Biochemist: How does a binder grip a surface where aromatic rings lie among arginines, a lysine and acidic side chains? The target is single-stranded DNA-binding protein and the binder a nanobody, numbered sequentially rather than by antibody convention.

Target: MTNGVTITVVGWAATDPREVVGEGVPFTSFRVASTPRRYDARAGAWQDGRTEWFTVKAFRDTAVNVAGSVRKGDPVVVHGRLRTEEWDTESGPRTGLVVDAGAVGHDLSRGTAVFTRRTHATAEAPADTGAVTS

Starting binder: EVQLQASGGGLVQAGGSLRLSCAASGSISSGKAWAWYRQSPGKERELVAKSDEEYTGYADSVKGRFTISNDAAKNTVDLQMNSLKPEDTAVYYCNAYVDVYTEDGIDIAEVWGQGTQVTVSS

In silico complex, binder last:
Amino acid sequence: MTNGVTITVVGWAATDPREVVGEGVPFTSFRVASTPRRYDARAGAWQDGRTEWFTVKAFRDTAVNVAGSVRKGDPVVVHGRLRTEEWDTESGPRTGLVVDAGAVGHDLSRGTAVFTRRTHATAEAPADTGAVTS
Amino acid sequence: EVQLQASGGGLVQAGGSLRLSCAASGSISSGKAWAWYRQSPGKERELVAKSDEEYTGYADSVKGRFTISNDAAKNTVDLQMNSLKPEDTAVYYCNAYVDVYTEDGIDIAEVWGQGTQVTVSS
């Protein structure tokens, strides 16, 4: 493993994932927002901290599964490698955070999800009745 | 800006072999995904082979005859073509994915190389 940063982001999908199209290597991307909460003792209340924005990228089977599962507004947990990018725009310099996702899931502290097991193309799931196992 | 350069095309007799190579001049997206496509006159461009660090896939018409391989350290992808047939005559193109930077953030796009002509004589 080379140098780098691995992170876990808890937040929500701010966009729908890109549709996976064509016959090349599947890929998708979507934006995730995360707004931490902090207690402000002077106000006696929890307050929102700064919202952080991430571009989440996924490839291969993960991309296909994400594009078919995650929608804008969904609460998500994303785990992967972090990259920081900087670039210039007409509005000035921008900094962006990119997560090359190894895993993406719904945040079940915020709701429920229906899981459908996926297998490799050569194997059929003999117990595929729609029930969630694992 | 990333540019792709494909090479290795040429004339070959049916049954022969040829190796195409594609090199990127800069950084490609962390997915390290590559593909080879081909286009014959009067037909749409079709996928021939695709690969990344974990997966390879082939069009049915080339399975068992063509082998894609990539070398992330050299930033290249090759296509070994064996048992060539006249039907394989086409311009072959490679592509890779790159990051795109906009006012709204970061996205991914495909970058295409110039084609290389493969001609298989009967």
């Amino acid at each position: 493993m080379t140098n780098g940063v691995t992170i876990t982001v808890v937040g929500w999908a701010a966009t729908d994932p890109r549709e996976v199209v064509g016959e090349g290597v599947p890929f998708t991307s979507f934006r995730v927002a995360s707004t931490p909460r902090r207690y402000d003792a002077r106000a006696g209340a929890w307050q929102d901290g700064r919202t952080e924005w991430f571009t989440v990228k996924a490839f291969r089977d993960t991309a296909v599964n994400v594009a078919g599962s995650v929608r804008k507004g969904d609460p998500v947990v994303v785990h992967g490698r972090l990259r920081t990018e900087e670039w210039d725009t007409e509005s000035g310099p921008r900094t962006g955070l990119v997560v090359d996702a190894g895993a993406v899931g719904h945040d079940l502290s915020r709701g429920t999800a229906v899981f459908t097991r996926r297998t490799h193309a050569t194997a059929e799931a003999p117990a595929d009745t729609g029930a969630v196992t694992s | 800006e990333v540019q792709l350069q494909a090479s290795g095309g040429g004339l070959v007799q049916a049954g022969g072999s040829l190796r195409l190579s594609c090199a990127a001049s800069g950084s490609i997206s962390s997915g390290k995904a590559w593909a080879w496509y081909r286009q014959s006159p009067g037909k749409e461009r079709e996928l021939v082979a695709k690969s990344d660090e974990e997966y390879t896939g082939y069009a049915d018409s080339v399975k068992g005859r063509f082998t894609i391989s990539n070398d992330a350290a050299k930033n290249t992808v090759d296509l070994q073509m064996n048992s060539l047939k006249p039907e394989d005559t086409a311009v072959y193109y490679c592509n890779a994915y790159v990051d795109v930077y906009t006012e709204d953030g970061i996205d991914i796009a495909e970058v295409w190389g110039q084609g290389t002509q493969v001609t298989v004589s009967s």

Structural biologist: It has to combine nonpolar packing with charge pairing. Every structure and outcome here is a computational prediction, not an observation.

Biochemist: Should I expect glutamine in place of the binder's Lys50, valine in place of Ser51 and leucine in place of Ile108 to boost binding?

Structural biologist: No, expect a steep decline from the start. Lys50 hydrogen-bonds to the target's backbone at Glu23 and Gly24, and Ile108 rests against target Phe27, Lys57 and Phe59. This candidate cannot be placed reliably, so the cause is unclear.

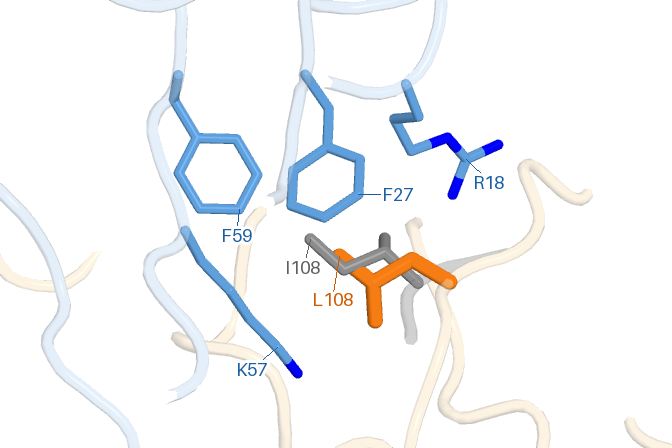
Leucine in place of Ile108, old side chain gray and new orange, with target Phe27, Lys57 and Phe59 blue. Only one of the repeated predictions is pictured each time, with dashes for its possible hydrogen bonds; the text goes by what most predictions agree on, which may be fewer bonds.

Biochemist: With tryptophan in place of Ser29, methionine in place of Asp99 and glutamine in place of Glu103, how would the binder fare?

Structural biologist: Likely far worse than the running best. Its position is uncertain, but methionine cannot reproduce Asp99's salt bridges to target Lys57 and Arg83.

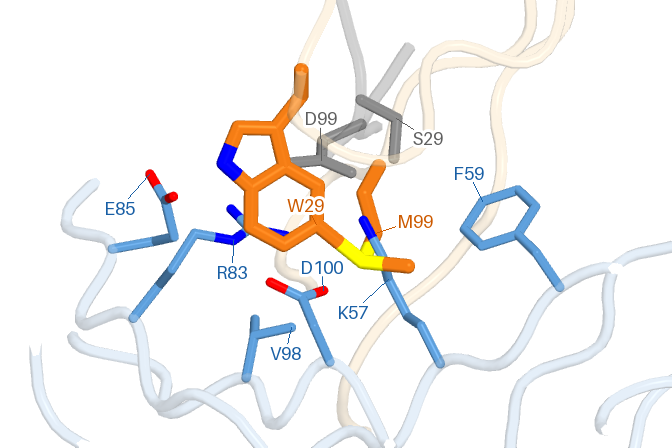
Methionine in place of Asp99 and tryptophan in place of Ser29, overlaid on the earlier pose near target Lys57 and Arg83.

Biochemist: Lysine in place of Tyr101, histidine in place of Thr102 and tyrosine in place of Ile106: keep or toss?

Structural biologist: Toss; predicted binding worsens greatly. All three original residues, in CDR3, contact target Trp87. That fit may be disrupted, though no dependable structure shows how.

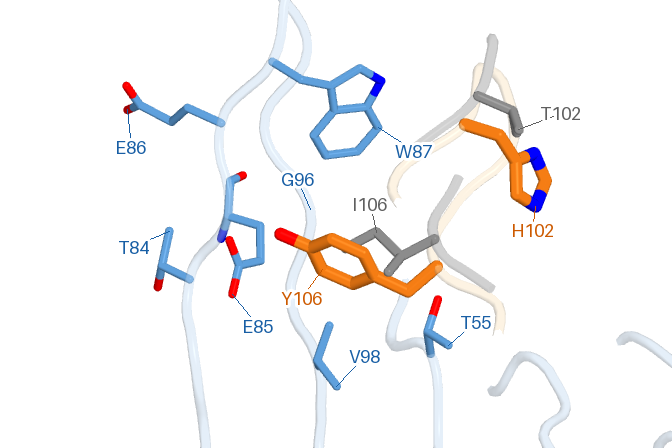
Tyrosine in place of Ile106 and histidine in place of Thr102, overlaid near target Glu85 and Trp87.

Biochemist: Should valine in place of Tyr97, serine in place of Thr102 and aspartate in place of Glu103 boost binding?

Structural biologist: Yes, a boost is likely, and all three carry forward. Valine gives up target Val25 but still touches Phe27 and Phe59. Serine preserves the backbone bond to target Trp87, while aspartate holds target Thr89 and releases Glu90 and Ser91. Smaller side chains may let CDR3 settle better: binder Ile106 gains a backbone bond to target Thr55, and binder Glu110 meets target Phe27.

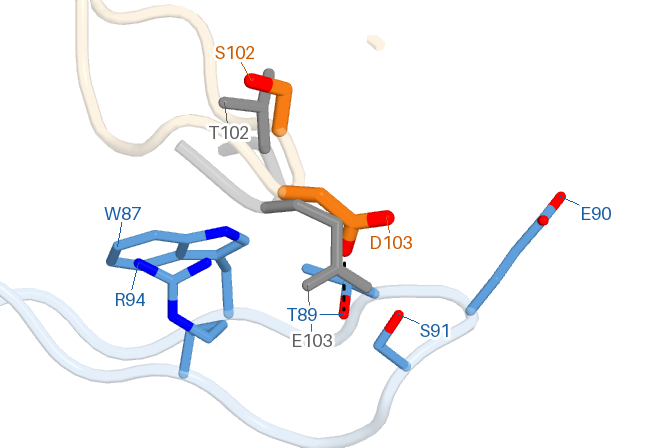
Aspartate in place of Glu103 and serine in place of Thr102, with target Trp87 and Thr89.

Biochemist: How would methionine in place of Lys50, aspartate in place of Glu54 and asparagine in place of Ala59 fare?

Structural biologist: Likely worse than the new running best. Methionine loses lysine's hydrogen bond to target Glu23 and lies against Arg60 instead. The shorter aspartate loses the salt bridge to that arginine. Either loss could matter.

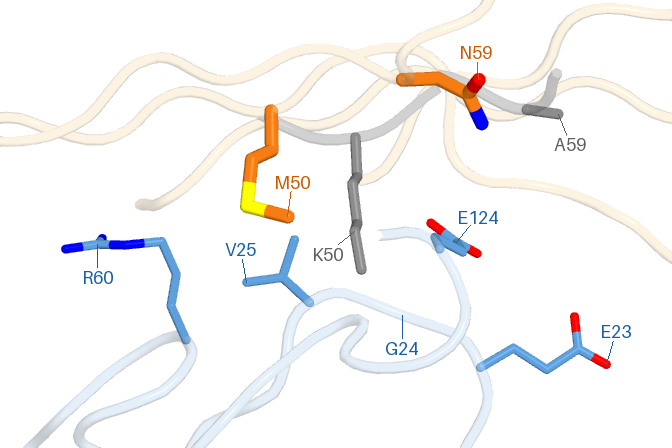
Methionine in place of Lys50 and asparagine in place of Ala59, with target Glu23 and Arg60.

Biochemist: Threonine in place of Ser102, tryptophan in place of Ile108 and leucine in place of Ala109: keep or toss?

Structural biologist: Toss; computed binding falls sharply, with no trustworthy arrangement. Tryptophan may be too bulky for Ile108's seat on target Phe27 and Phe59.

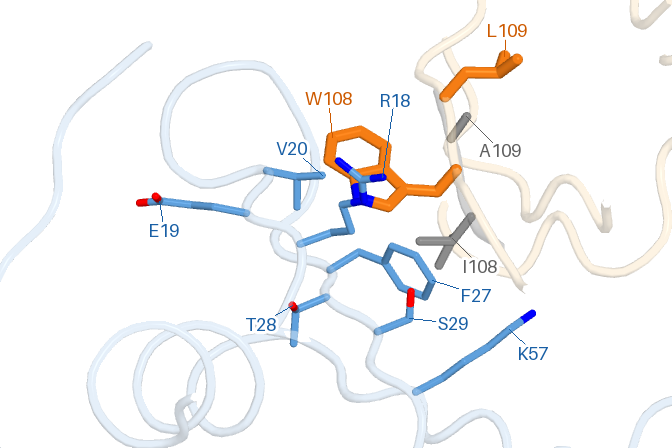
Tryptophan in place of Ile108 and leucine in place of Ala109, with target Phe27 and Lys57.

Biochemist: Should I expect a boost from glutamate in place of Asp52, isoleucine in place of Gly57 and lysine in place of Gly105?

Structural biologist: No, expect a large decline. The geometry is unresolved, but a longer acid might misalign Asp52's bridge to target Arg60, and replacing glycines can strain loops.

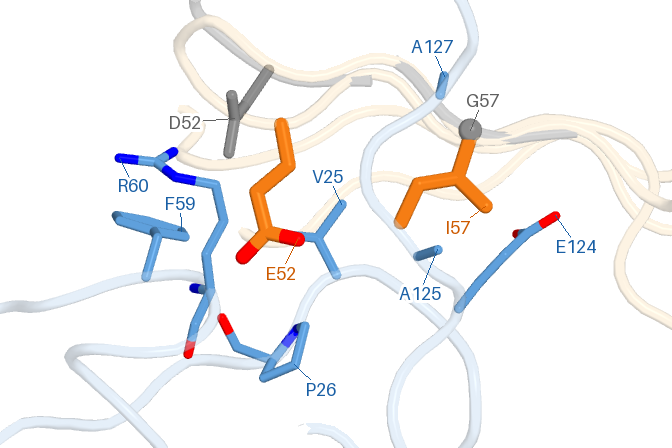
Glutamate in place of Asp52 and isoleucine in place of Gly57, overlaid near target Phe59 and Arg60.

Biochemist: Were the binder to carry tyrosine in place of Lys32, tryptophan in place of Glu54 and leucine in place of Thr56, how would it fare?

Structural biologist: Likely much worse. Tyrosine trades a salt bridge with target Asp100 for a hydrogen bond to Arg83. Tryptophan only grazes target Arg60, Glu54's former partner. Lost charge pairing is a plausible cause.

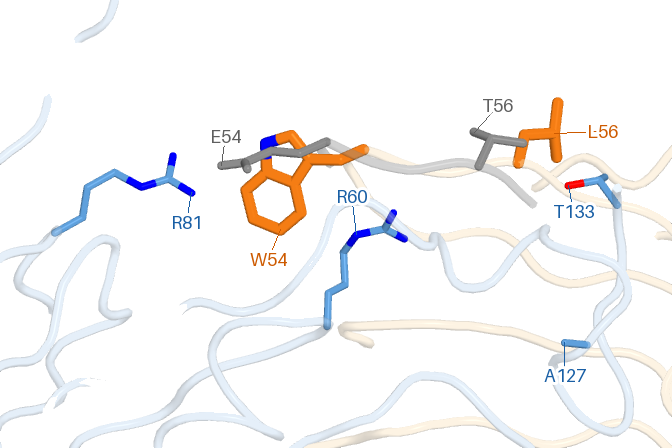
Tryptophan in place of Glu54 and leucine in place of Thr56, with target Arg60 and Arg81.

Biochemist: Arginine in place of Asp52, glycine in place of Asp103 and glutamate in place of Asp107: keep or toss?

Structural biologist: Toss; expect far weaker binding. The original aspartates engage target Arg60, Thr89 and Arg18 respectively. Arginine might repel Arg60, although the candidate's placement is doubtful.

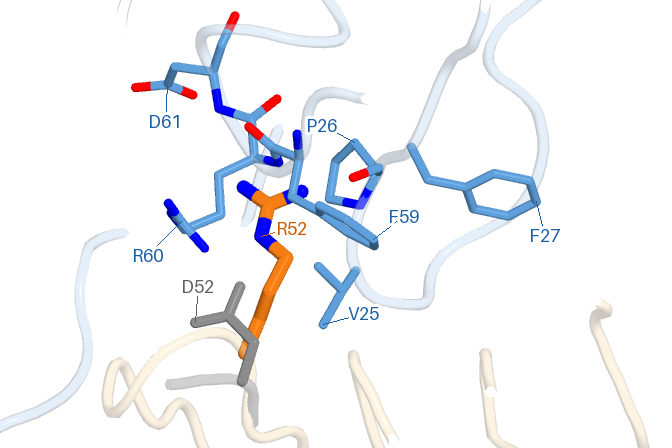
Arginine in place of Asp52, overlaid near target Arg60.

Biochemist: Should isoleucine in place of Gly57, glycine in place of Asp99 and asparagine in place of Asp103 help?

Structural biologist: No, expect a severe drop. No clear binding mode emerges, perhaps because glycine removes the acid that pairs with target Lys57 and Arg83.

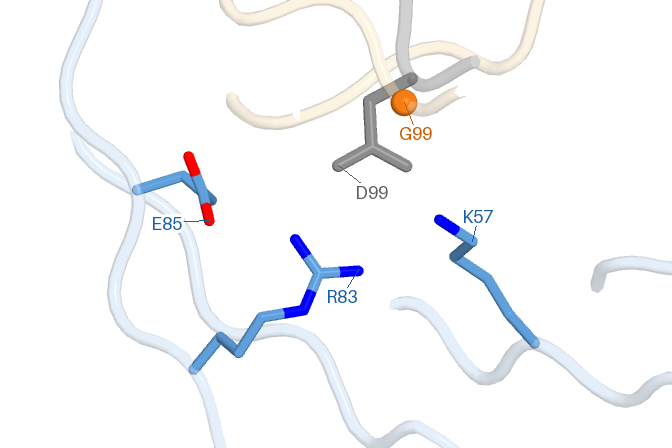
Glycine in place of Asp99, overlaid near target Lys57 and Arg83.

Biochemist: How would phenylalanine in place of Tyr58, aspartate in place of Tyr101 and arginine in place of Asp107 compare?

Structural biologist: Likely far worse. Without a credible complex I can only infer repulsion: aspartate would face target Glu85, Tyr101's hydrogen-bond partner, and arginine would face target Arg18.

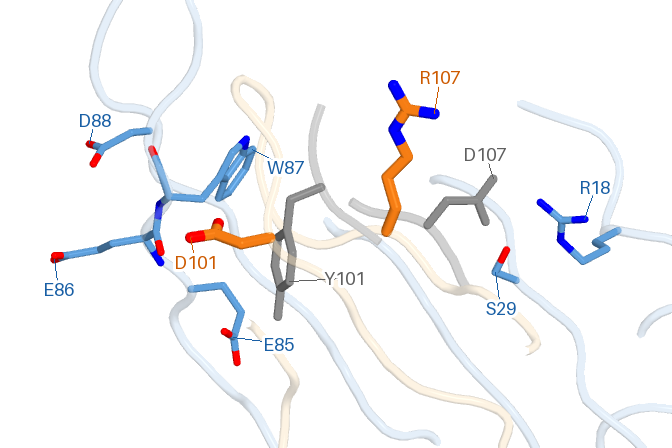
Aspartate in place of Tyr101 and arginine in place of Asp107, overlaid near target Glu85 and Arg18.

Biochemist: Valine in place of Thr56, methionine in place of Tyr101 and arginine in place of Ile106: keep or toss?

Structural biologist: Toss; modelled binding is much poorer. Tyr101 and Ile106 both cover target Glu85 and Trp87. Losing the ring and charging a nonpolar position could spoil that, but the new contacts are unknown.

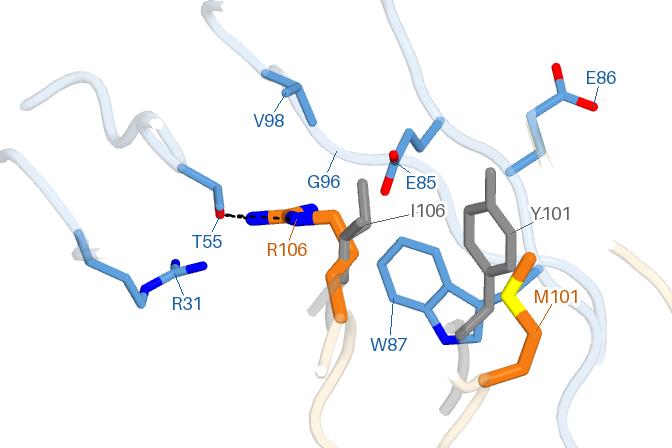
Arginine in place of Ile106 and methionine in place of Tyr101, with target Glu85 and Trp87.

Biochemist: Should I expect gains from alanine in place of Asp52, arginine in place of Glu53 and lysine in place of Tyr101?

Structural biologist: No, expect a heavy loss. The two acids bridge to target Arg60 and Arg81, so a more positive CDR2 probably suits them poorly. The candidate finds no convincing fit.

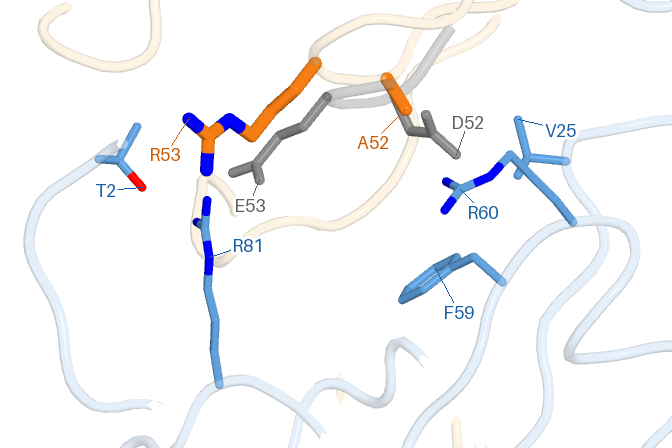
Arginine in place of Glu53 and alanine in place of Asp52, overlaid near target Arg60 and Arg81.

Biochemist: How would methionine in place of Ala33, serine in place of Asp107 and tryptophan in place of Ile108 fare?

Structural biologist: Likely much worse, with no settled orientation. Serine forfeits the salt bridge to target Arg18, and the larger side chains may crowd target Phe59.

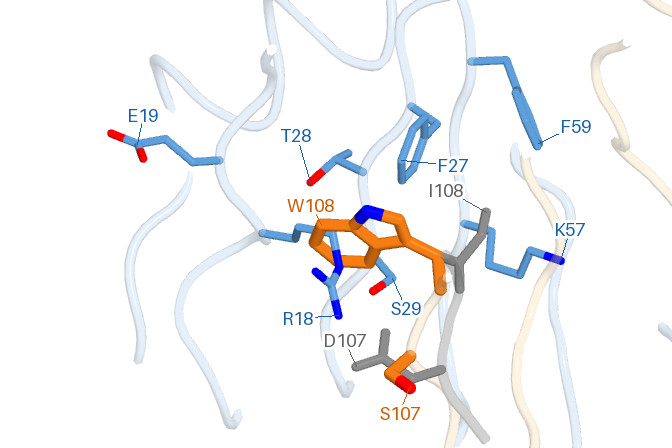
Tryptophan in place of Ile108 and serine in place of Asp107, overlaid near target Arg18 and Phe27.

Biochemist: Phenylalanine in place of Thr56, arginine in place of Gly57 and histidine in place of Tyr101: keep or toss?

Structural biologist: Toss; predicted binding drops steeply. Of these, only Tyr101 has steady contacts. Histidine may cover target Trp87 less well, but the complex is too uncertain to tell.

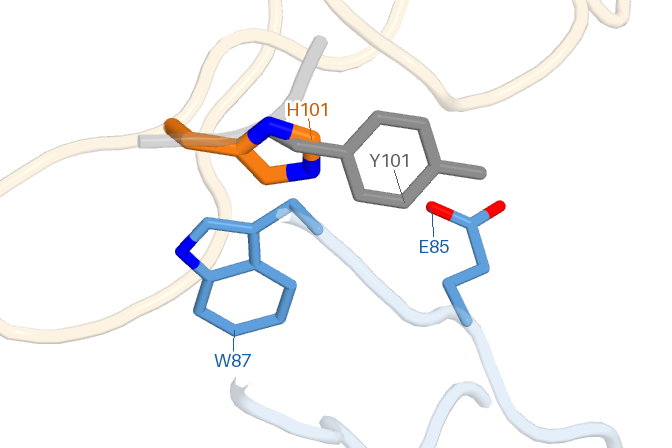
Histidine in place of Tyr101, with target Glu85 and Trp87.

Biochemist: Should asparagine in place of Lys32, proline in place of Ala33 and leucine in place of Ile108 boost binding?

Structural biologist: Yes, a boost is likely, and all three carry forward. Asparagine surrenders the bridge to target Asp100 but hydrogen-bonds to Lys57, touches Phe59 and may relieve repulsion from Arg83. Proline stays against target Val25 and Phe59, while leucine adds target Ser29. The binder shifts, its Ser30 bonding to target Arg83 as its Asp99 lets go. Leucine also appears in the first, much poorer candidate, so its companions seem to matter.

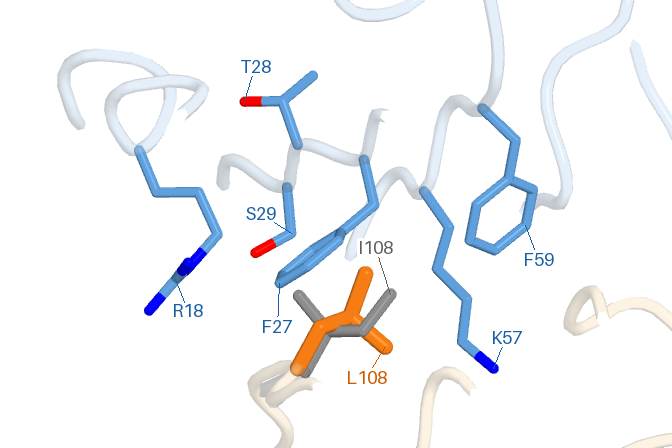
Leucine in place of Ile108, with target Phe27, Ser29 and Phe59.

Biochemist: How would valine in place of Pro33, tryptophan in place of Asp52 and isoleucine in place of Leu108 fare?

Structural biologist: Likely far worse than the running best. Tryptophan spreads over target Val25, Phe59 and Arg60 but loses the salt bridge. As the binder shifts, valine adds target Phe27 and isoleucine leaves target Lys57 and Phe59. The added packing apparently cannot repay the losses.

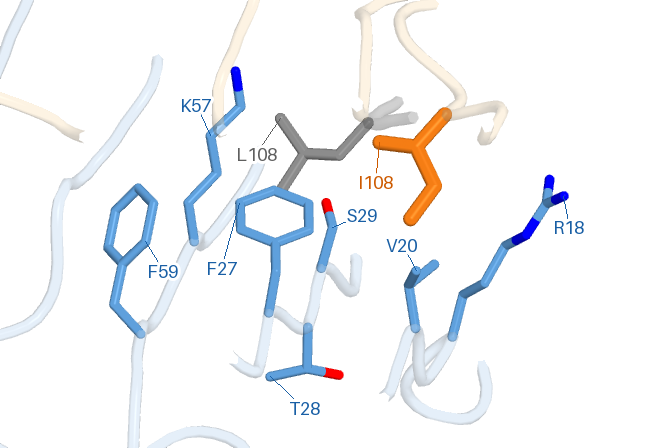
Isoleucine in place of Leu108, with target Arg18, Phe27 and Ser29.

Biochemist: Which design comes out best overall?

Structural biologist: The one carrying Asn32, Pro33, Val97, Ser102, Asp103 and Leu108. It is predicted to bind far better than the start, with a confidently modelled interface.

Final binder: EVQLQASGGGLVQAGGSLRLSCAASGSISSGNPWAWYRQSPGKERELVAKSDEEYTGYADSVKGRFTISNDAAKNTVDLQMNSLKPEDTAVYYCNAVVDVYSDDGIDLAEVWGQGTQVTVSS

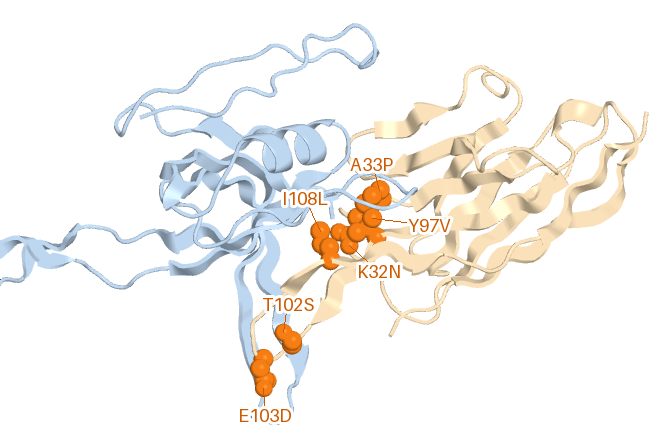
The final complex, target pale blue and binder pale orange, with changed side chains as orange spheres.

Biochemist: So what does this target want?

Structural biologist: Changes come in threes, so single-position lessons are inferences. The predictions favor modest nonpolar side chains at binder positions 33, 97 and 108, over target Val25, Phe27 and Phe59, with neutral, polar Asn32 alongside. They favor aspartates at binder 52, 99 and 107, facing target Arg60, Lys57 and Arg18. Binder Tyr101 and Ile106 cover target Trp87, while binder Asp103 hydrogen-bonds to target Thr89. They disfavor candidates that remove or reverse those acids, replace Tyr101 or Ile106, or put tryptophan at binder 52, 54 or 108.